# Fitting a minibinder to a universal stress protein

The binder covers a surface made of a strand near the target's C-terminus, a neighboring helix and the loops around them. The target is a nucleotide-binding UspA-family universal stress protein from Carboxydocella, and the binder has 77 residues. Nothing here has been made or tested: structures and binding effects are all predictions.

Target sequence: MKKILIPIDGSEHAQKAALWVKNFFKDFKNVSVTFLHVSDLPKELMPHSYMMESIIEPTLIEEIINEKKEQAFKSVAGVFEDTEIKTEYVNKVGNPAEVIAQVAATENFDLVVIGSRGLGEIKGILLGSVSDRVAHICKRPVLIVK

Starting binder: EEEEEEDDDDNYFLVFDADDDRLTLYRFDDGDVVLRAVDGDDDDFLFLAFFNPDESEETVLSWARFLFRRLRRARRR

Backbone model:
């Protein structure tokens, strides 16, 4: 098992997922981690880009995407610096759960690891809407960690 | 509250159990397959592993053995 996908959003939950992977796999020599940020633009910006306002400045959209991307990457920066784990950072635009599931399948990831707040009894109920949807639609194993 | 758990647990179980670590496999009516890790000492670490309903039982069990083994190694520290 070698390729691990960690979706990140700038929250401490993404950092918890990265630390869990580090602790759980630190003895493996052939582990790679890809941090995936998915920029989910407001639907009013995306669906209406061609309609009435006719002009959407591409650079404004790029600035918003870049700012959120940079925040997310910084939230997990350095976690694997003291390990042999190879890391990669990828940004995509789209619906987060759908993009995560698609990337996991098309890039043949062995495991998707997502951080969660607290796990209740059986339901855990406290899963975020994205992690719940990824767990349901992803064709690859999805690990949700505390 | 116990009855809510039974409603969610009306599928089969498979348990890996050693010392205080327990890994339980649940299969739900909607096809979801979930592997739940419990720390019996009330430490702090639990995880859930979700598998696509189309995953073979052999693949799910292979993951269960792997995750249980890694969980035990992580705790030996």

At the start, the binder's fourth strand forms backbone hydrogen bonds with target Val142 and Ile144, while its helix lies against target Phe24, Phe25 and Phe28. Each round edits the working design, the best so far, and is compared with it.

## The end of the binder's helix

Round 1 makes D8E, in a loop with no lasting target contact, and R73H, at a helix arginine that forms a salt bridge with target Asp27. Predicted binding is essentially unchanged, and the working design stays. His73 only grazes Asp27, suggesting that this bridge contributes little.

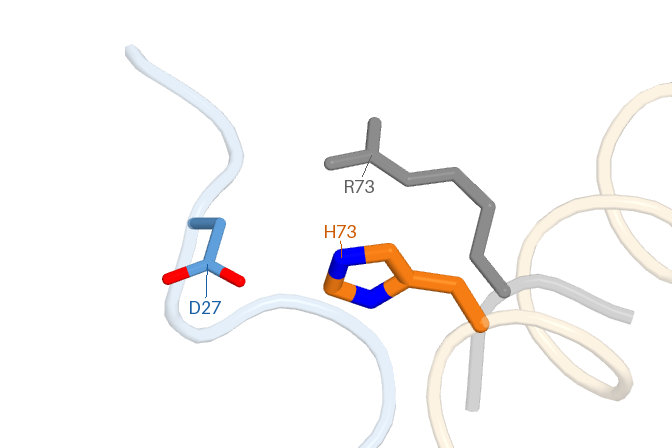
R73H beside target Asp27, with the old side chain gray, the new one orange and target residues blue. The close-ups each come from a single predicted structure, whose polar contacts are dashed; the description keeps to bonds found in a majority of the models.

Round 2 pairs A74L with R77K. The alanine rests on target Phe24, and the arginine sits near the similarly charged target Lys26. The modelled interaction gets stronger, and both edits are kept. Leu74 offers Phe24 more nonpolar surface, while Lys77 makes no lasting contact. Better packing or less repulsion could be responsible.

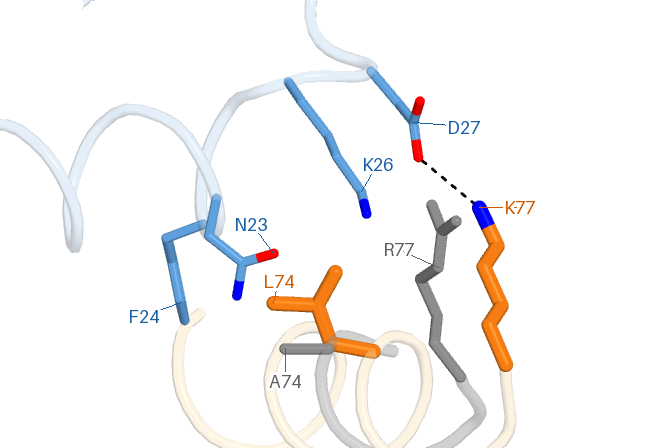
A74L and R77K with target Asn23, Phe24, Lys26 and Asp27.

## The pairing strand and its neighbors

Round 3 tries L48F and F66Y. Binder Leu48 touches target Ile125 and bonds to the Ile144 backbone; binder Phe66 meets target Phe24, Phe25 and Phe28. The pair is predicted to diminish binding sharply and is dropped. Phe48 keeps the backbone bond but lies against target Gly120, Glu121 and Ile122, and Tyr66 loses Phe24. A hydroxyl may suit that aromatic cluster poorly, though either edit could be responsible.

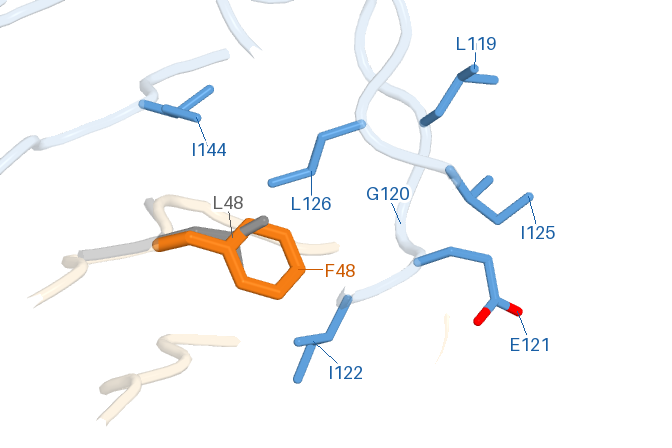
L48F among target Leu119, Gly120, Glu121, Ile122, Ile125 and Ile144.

Round 4 combines R36N, F45Q and W63Q. On the target, the arginine touches Ile122; the phenylalanine Leu119, Gly120 and Lys146; and the tryptophan Asp110, Leu111 and Pro141. The modelled interaction gets much weaker, so none is kept. No reliable binding position emerges, perhaps because three large side chains give way to smaller polar ones at once.

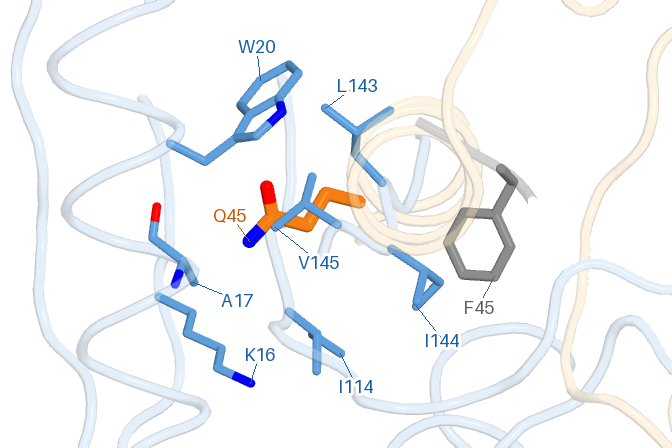
F45Q laid onto the earlier design's pose, with target Lys16, Ala17, Trp20 and Val145.

Round 5 brings A49V, N52P and L67F. The strand alanine just brushes target Val142 and Leu143, the loop asparagine touches target Lys139, and the helix leucine meets target Phe24. Together they are predicted to boost binding, and all join the working design. Val49 and Phe67 now both pack against Leu143, while Pro52 spans Lys139, Arg140 and Pro141. Binder Leu46 also gains a backbone bond to target Lys146. Fuller nonpolar packing and longer strand pairing are plausible causes.

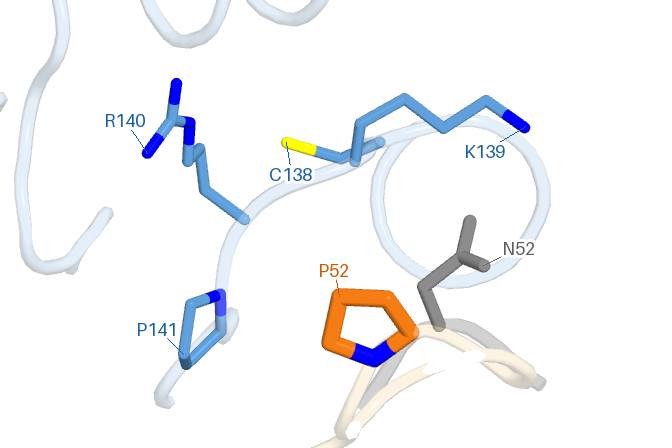
N52P beside target Cys138, Lys139, Arg140 and Pro141.

In round 6, the edits are F50L and F51S. Binder Phe50 contacts target Ile122, Leu127, Ala135 and Ile144 and bonds to the Val142 backbone, while Phe51 covers target Pro141. Predicted binding drops steeply, and the phenylalanines stay. The variant cannot be placed with confidence; removing two adjacent rings probably costs too much buried surface.

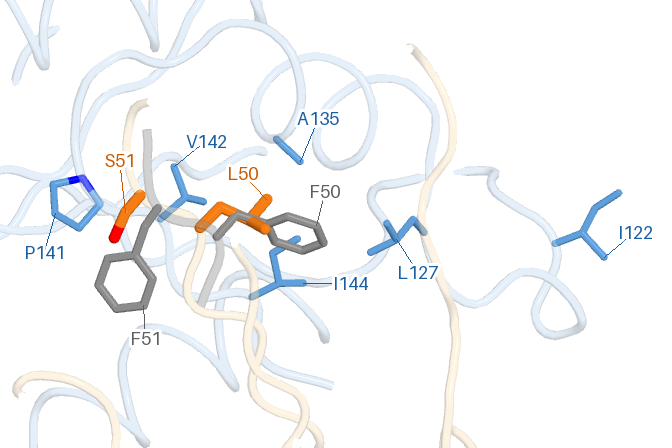
F50L and F51S with target Ile122, Leu127, Ala135, Pro141, Val142 and Ile144.

Round 7 makes F50P, W63E and L74F. Phe50 has the contacts just described, Trp63 rests on target Pro141, and Leu74 on target Phe24. The modelled interaction becomes far weaker, and the set is discarded. Again the placement is uncertain. Proline lacks an amide hydrogen and could disrupt strand pairing, but its effect cannot be separated from the others.

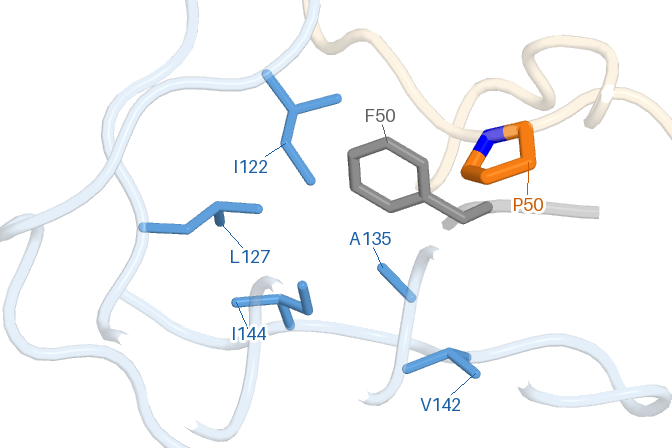
F50P laid onto the earlier design's pose, with target Leu127, Ala135, Val142 and Ile144.

## The binder's sheet and the target's loops

Round 8 tests F28H, D32E and W63E. The binder's own Phe28 and Asp32 both touch target Lys123, the aspartate through a salt bridge, and Trp63 sits on target Pro141. This trio is predicted to diminish binding greatly and is set aside. There is no dependable complex to inspect. As in round 7, Glu63 might be repelled by target Asp110, which the tryptophan has touched earlier.

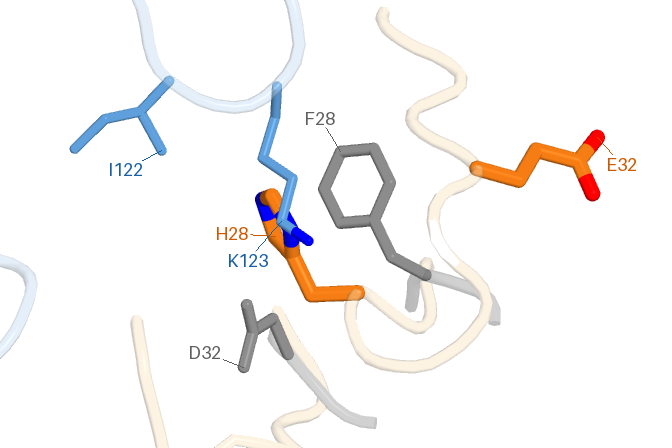
F28H and D32E laid onto the earlier design's pose, with target Ile122 and Lys123.

Round 9 introduces D32T, F45V and K77Q. The aspartate pairs with target Lys123, the phenylalanine touches target Ile125 and Lys146, and the lysine has no lasting partner. The modelled interaction strengthens, and all three carry forward. Val45 packs against target Leu119, Gln77 hydrogen-bonds to target Asp27, and binder Trp63 regains target Leu111. These gains may outweigh the loss of the Lys123 bridge and of two bonds to Lys146.

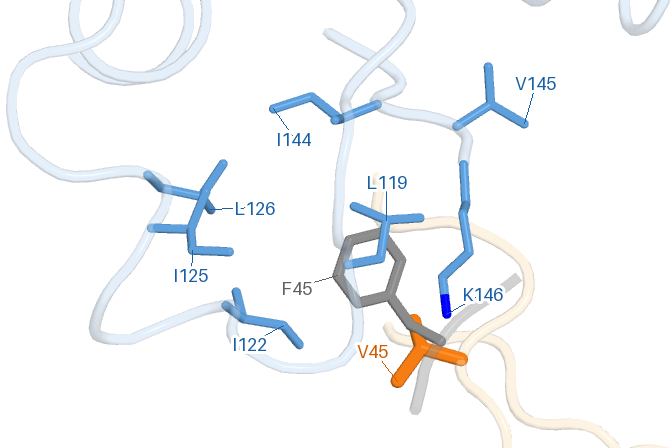
F45V with target Leu119, Ile122, Ile125 and Lys146.

Round 10 couples L48M with F67Y. The leucine now touches target Ile122, and the phenylalanine spans target Phe24 and Leu143. The edits are predicted to diminish binding and are not kept. Met48 turns to target Leu119, and Tyr67 keeps both partners, but binder Trp63 loses all three of its own. The added hydroxyl may unsettle the helix's seating.

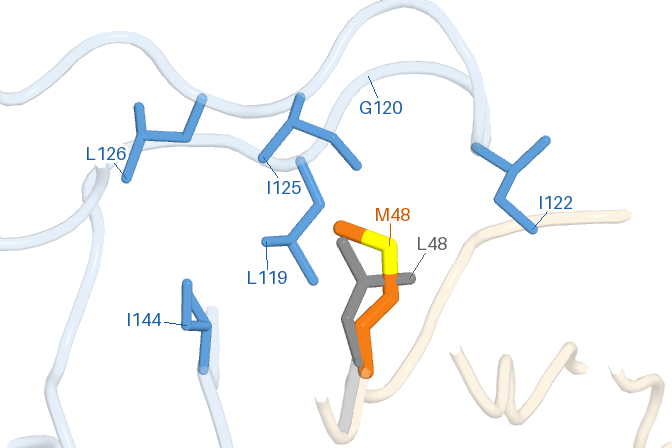
L48M with target Leu119, Ile122, Ile125 and Ile144.

Round 11 applies L48Y, V49L and L74I, at residues touching target Ile122, Leu143 and Phe24, respectively. The modelled interaction gets weaker, leaving the working design in place. Tyr48 hydrogen-bonds to the backbone of target Gly120 and Ile122, Leu49 adds target Pro141 and Val142, and Ile74 adds target Asn23. However, binder Trp63, Phe66 and Arg70 each lose a partner, so extra bulk on the strand may shift the helix.

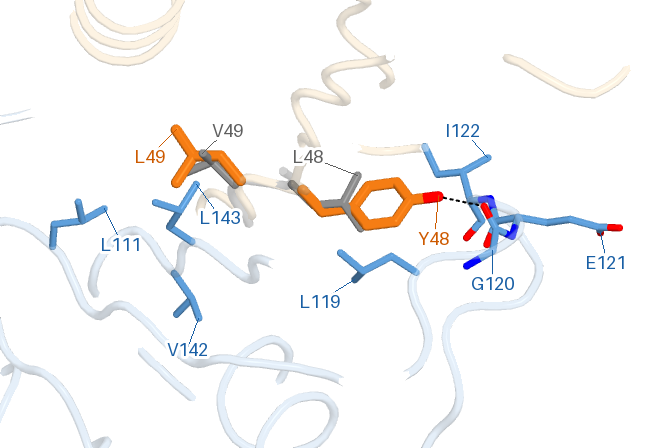
L48Y and V49L with target Gly120, Ile122, Val142 and Leu143.

For round 12, the edits are F28E, L48E and W63R. Binder Phe28 now has no lasting contact, Leu48 touches target Ile122, and Trp63 covers target Asp110, Leu111 and Pro141. The modelled interaction holds about level, so the working design stands. Glu28 hydrogen-bonds to target His136, Glu48 keeps only the backbone bond to Ile144, and Arg63 makes just glancing contact. Gains may offset losses, but neither the leucine nor the tryptophan appears indispensable.

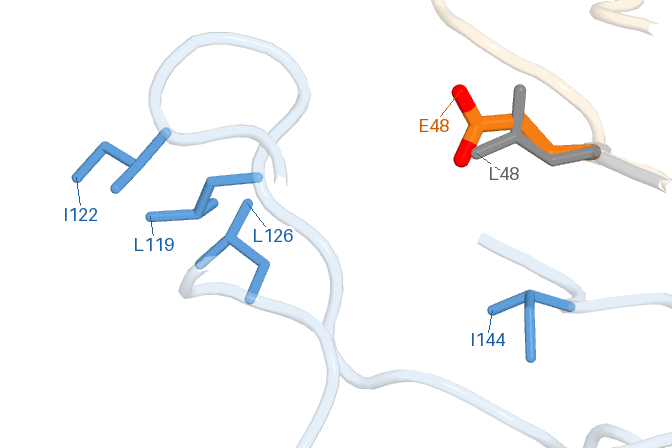
L48E with target Leu119, Ile122, Leu126 and Ile144.

## Around the rim and along the strand

Round 13 groups L46F, E55S and L74K. Leu46 skims target Leu119, Val145 and Lys146, Glu55 has no lasting contact, and Leu74 packs against target Phe24. A large loss of binding is predicted, and the edits are dropped. Phe46 and Ser55 engage the target no more than their predecessors, while Lys74 leaves Phe24. Swapping that nonpolar contact for a charge is the likeliest cause.

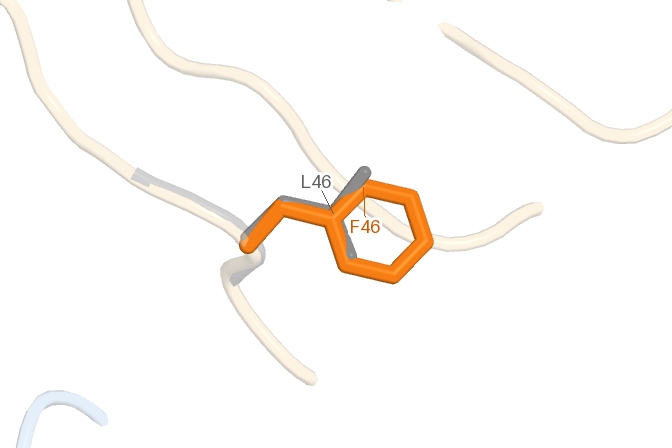
L46F, with no target residue close enough to be drawn.

Round 14 consists of V45S, L48P and Q77M. The valine touches target Leu119, the leucine target Ile122, and the glutamine bonds to target Asp27. The modelled interaction weakens, and the working design is retained. Ser45 loses Leu119 and Met77 loses the hydrogen bond, either of which could matter. Pro48 packs against target Ile125 and Ile144 and keeps a backbone bond, presumably through its carbonyl.

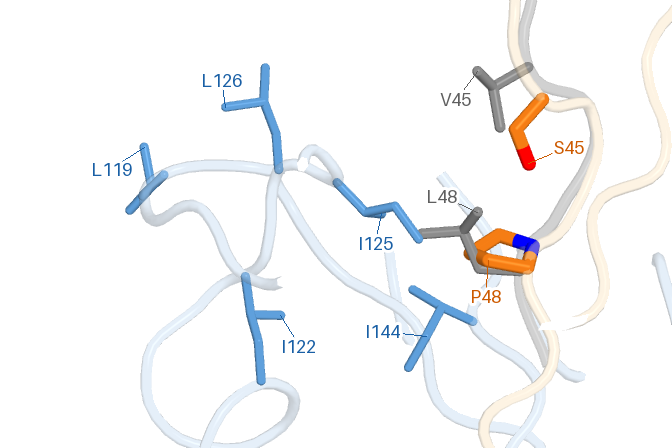
L48P and V45S with target Leu119, Ile122, Ile125 and Ile144.

Round 15 makes D21V and F28E on the binder's second strand, where neither old residue holds a lasting target contact. This is predicted to boost binding, and both edits are adopted. Val21 stays out of contact, but Glu28 hydrogen-bonds to target His136. As in round 12, binder Thr32 and Phe50 also meet His136, and Leu46 recovers its backbone bond to target Lys146. That repetition points to Glu28, although Val21 could help indirectly.

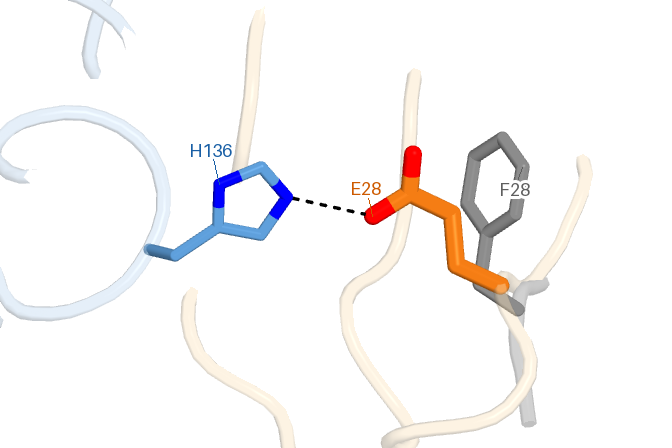
F28E beside target His136.

Round 16 tries F47R and F50K. Binder Phe47 packs against target Trp20 and Leu143, and Phe50 against target Ala135, His136 and Ile144. The modelled interaction gets far weaker, and neither edit is kept. Arg47 loses Leu143, and Lys50 loses His136, as do binder Glu28 and Thr32. The backbone bond to target Val142 survives, but charges are probably costly against these largely nonpolar patches.

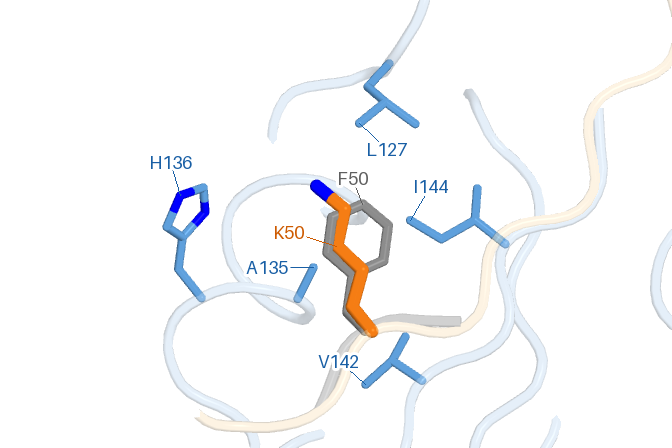
F50K with target Leu127, Ala135, His136, Val142 and Ile144.

## What this target wants

The best design comes from round 15 and carries D21V, F28E, D32T, F45V, A49V, N52P, L67F, A74L and R77Q. It is predicted to bind far better than the start, with a confidently modelled interface.

Final binder: EEEEEEDDDDNYFLVFDADDVRLTLYREDDGTVVLRAVDGDDDDVLFLVFFPPDESEETVLSWARFFFRRLRRLRRQ

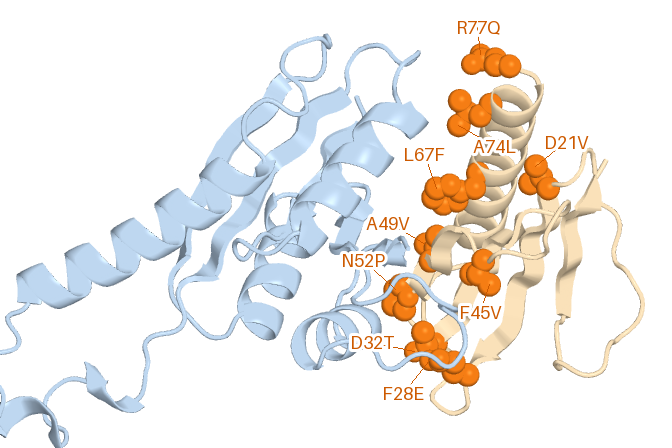
The final complex, with the target pale blue, the binder pale orange and side chains that differ from the start as orange spheres.

The predictions favor a binder strand whose positions 46, 48 and 50 pair with the backbone of target Lys146, Ile144 and Val142. Along it, they favor phenylalanines at 47, 50 and 51, valine at 49 against target Leu143, and proline just beyond at 52. No replacement for binder Leu48 comes with an improvement.

On the binder's helix, they favor Phe66, Phe67, Leu71 and Leu74 around target Phe24, with Arg70 reaching target Asp27 and Trp63 covering target Leu111 and Pro141. At the rim, binder Glu28 suits target His136, whereas salt bridges from binder positions 32 and 73 look expendable.

The predictions disfavor positive charges at binder positions 47, 50 and 74, tyrosine at 66 or 67, aromatic rings at 48, polar residues at 45 and glutamate at 63. Since every round combines edits, each of these single-position preferences remains an inference.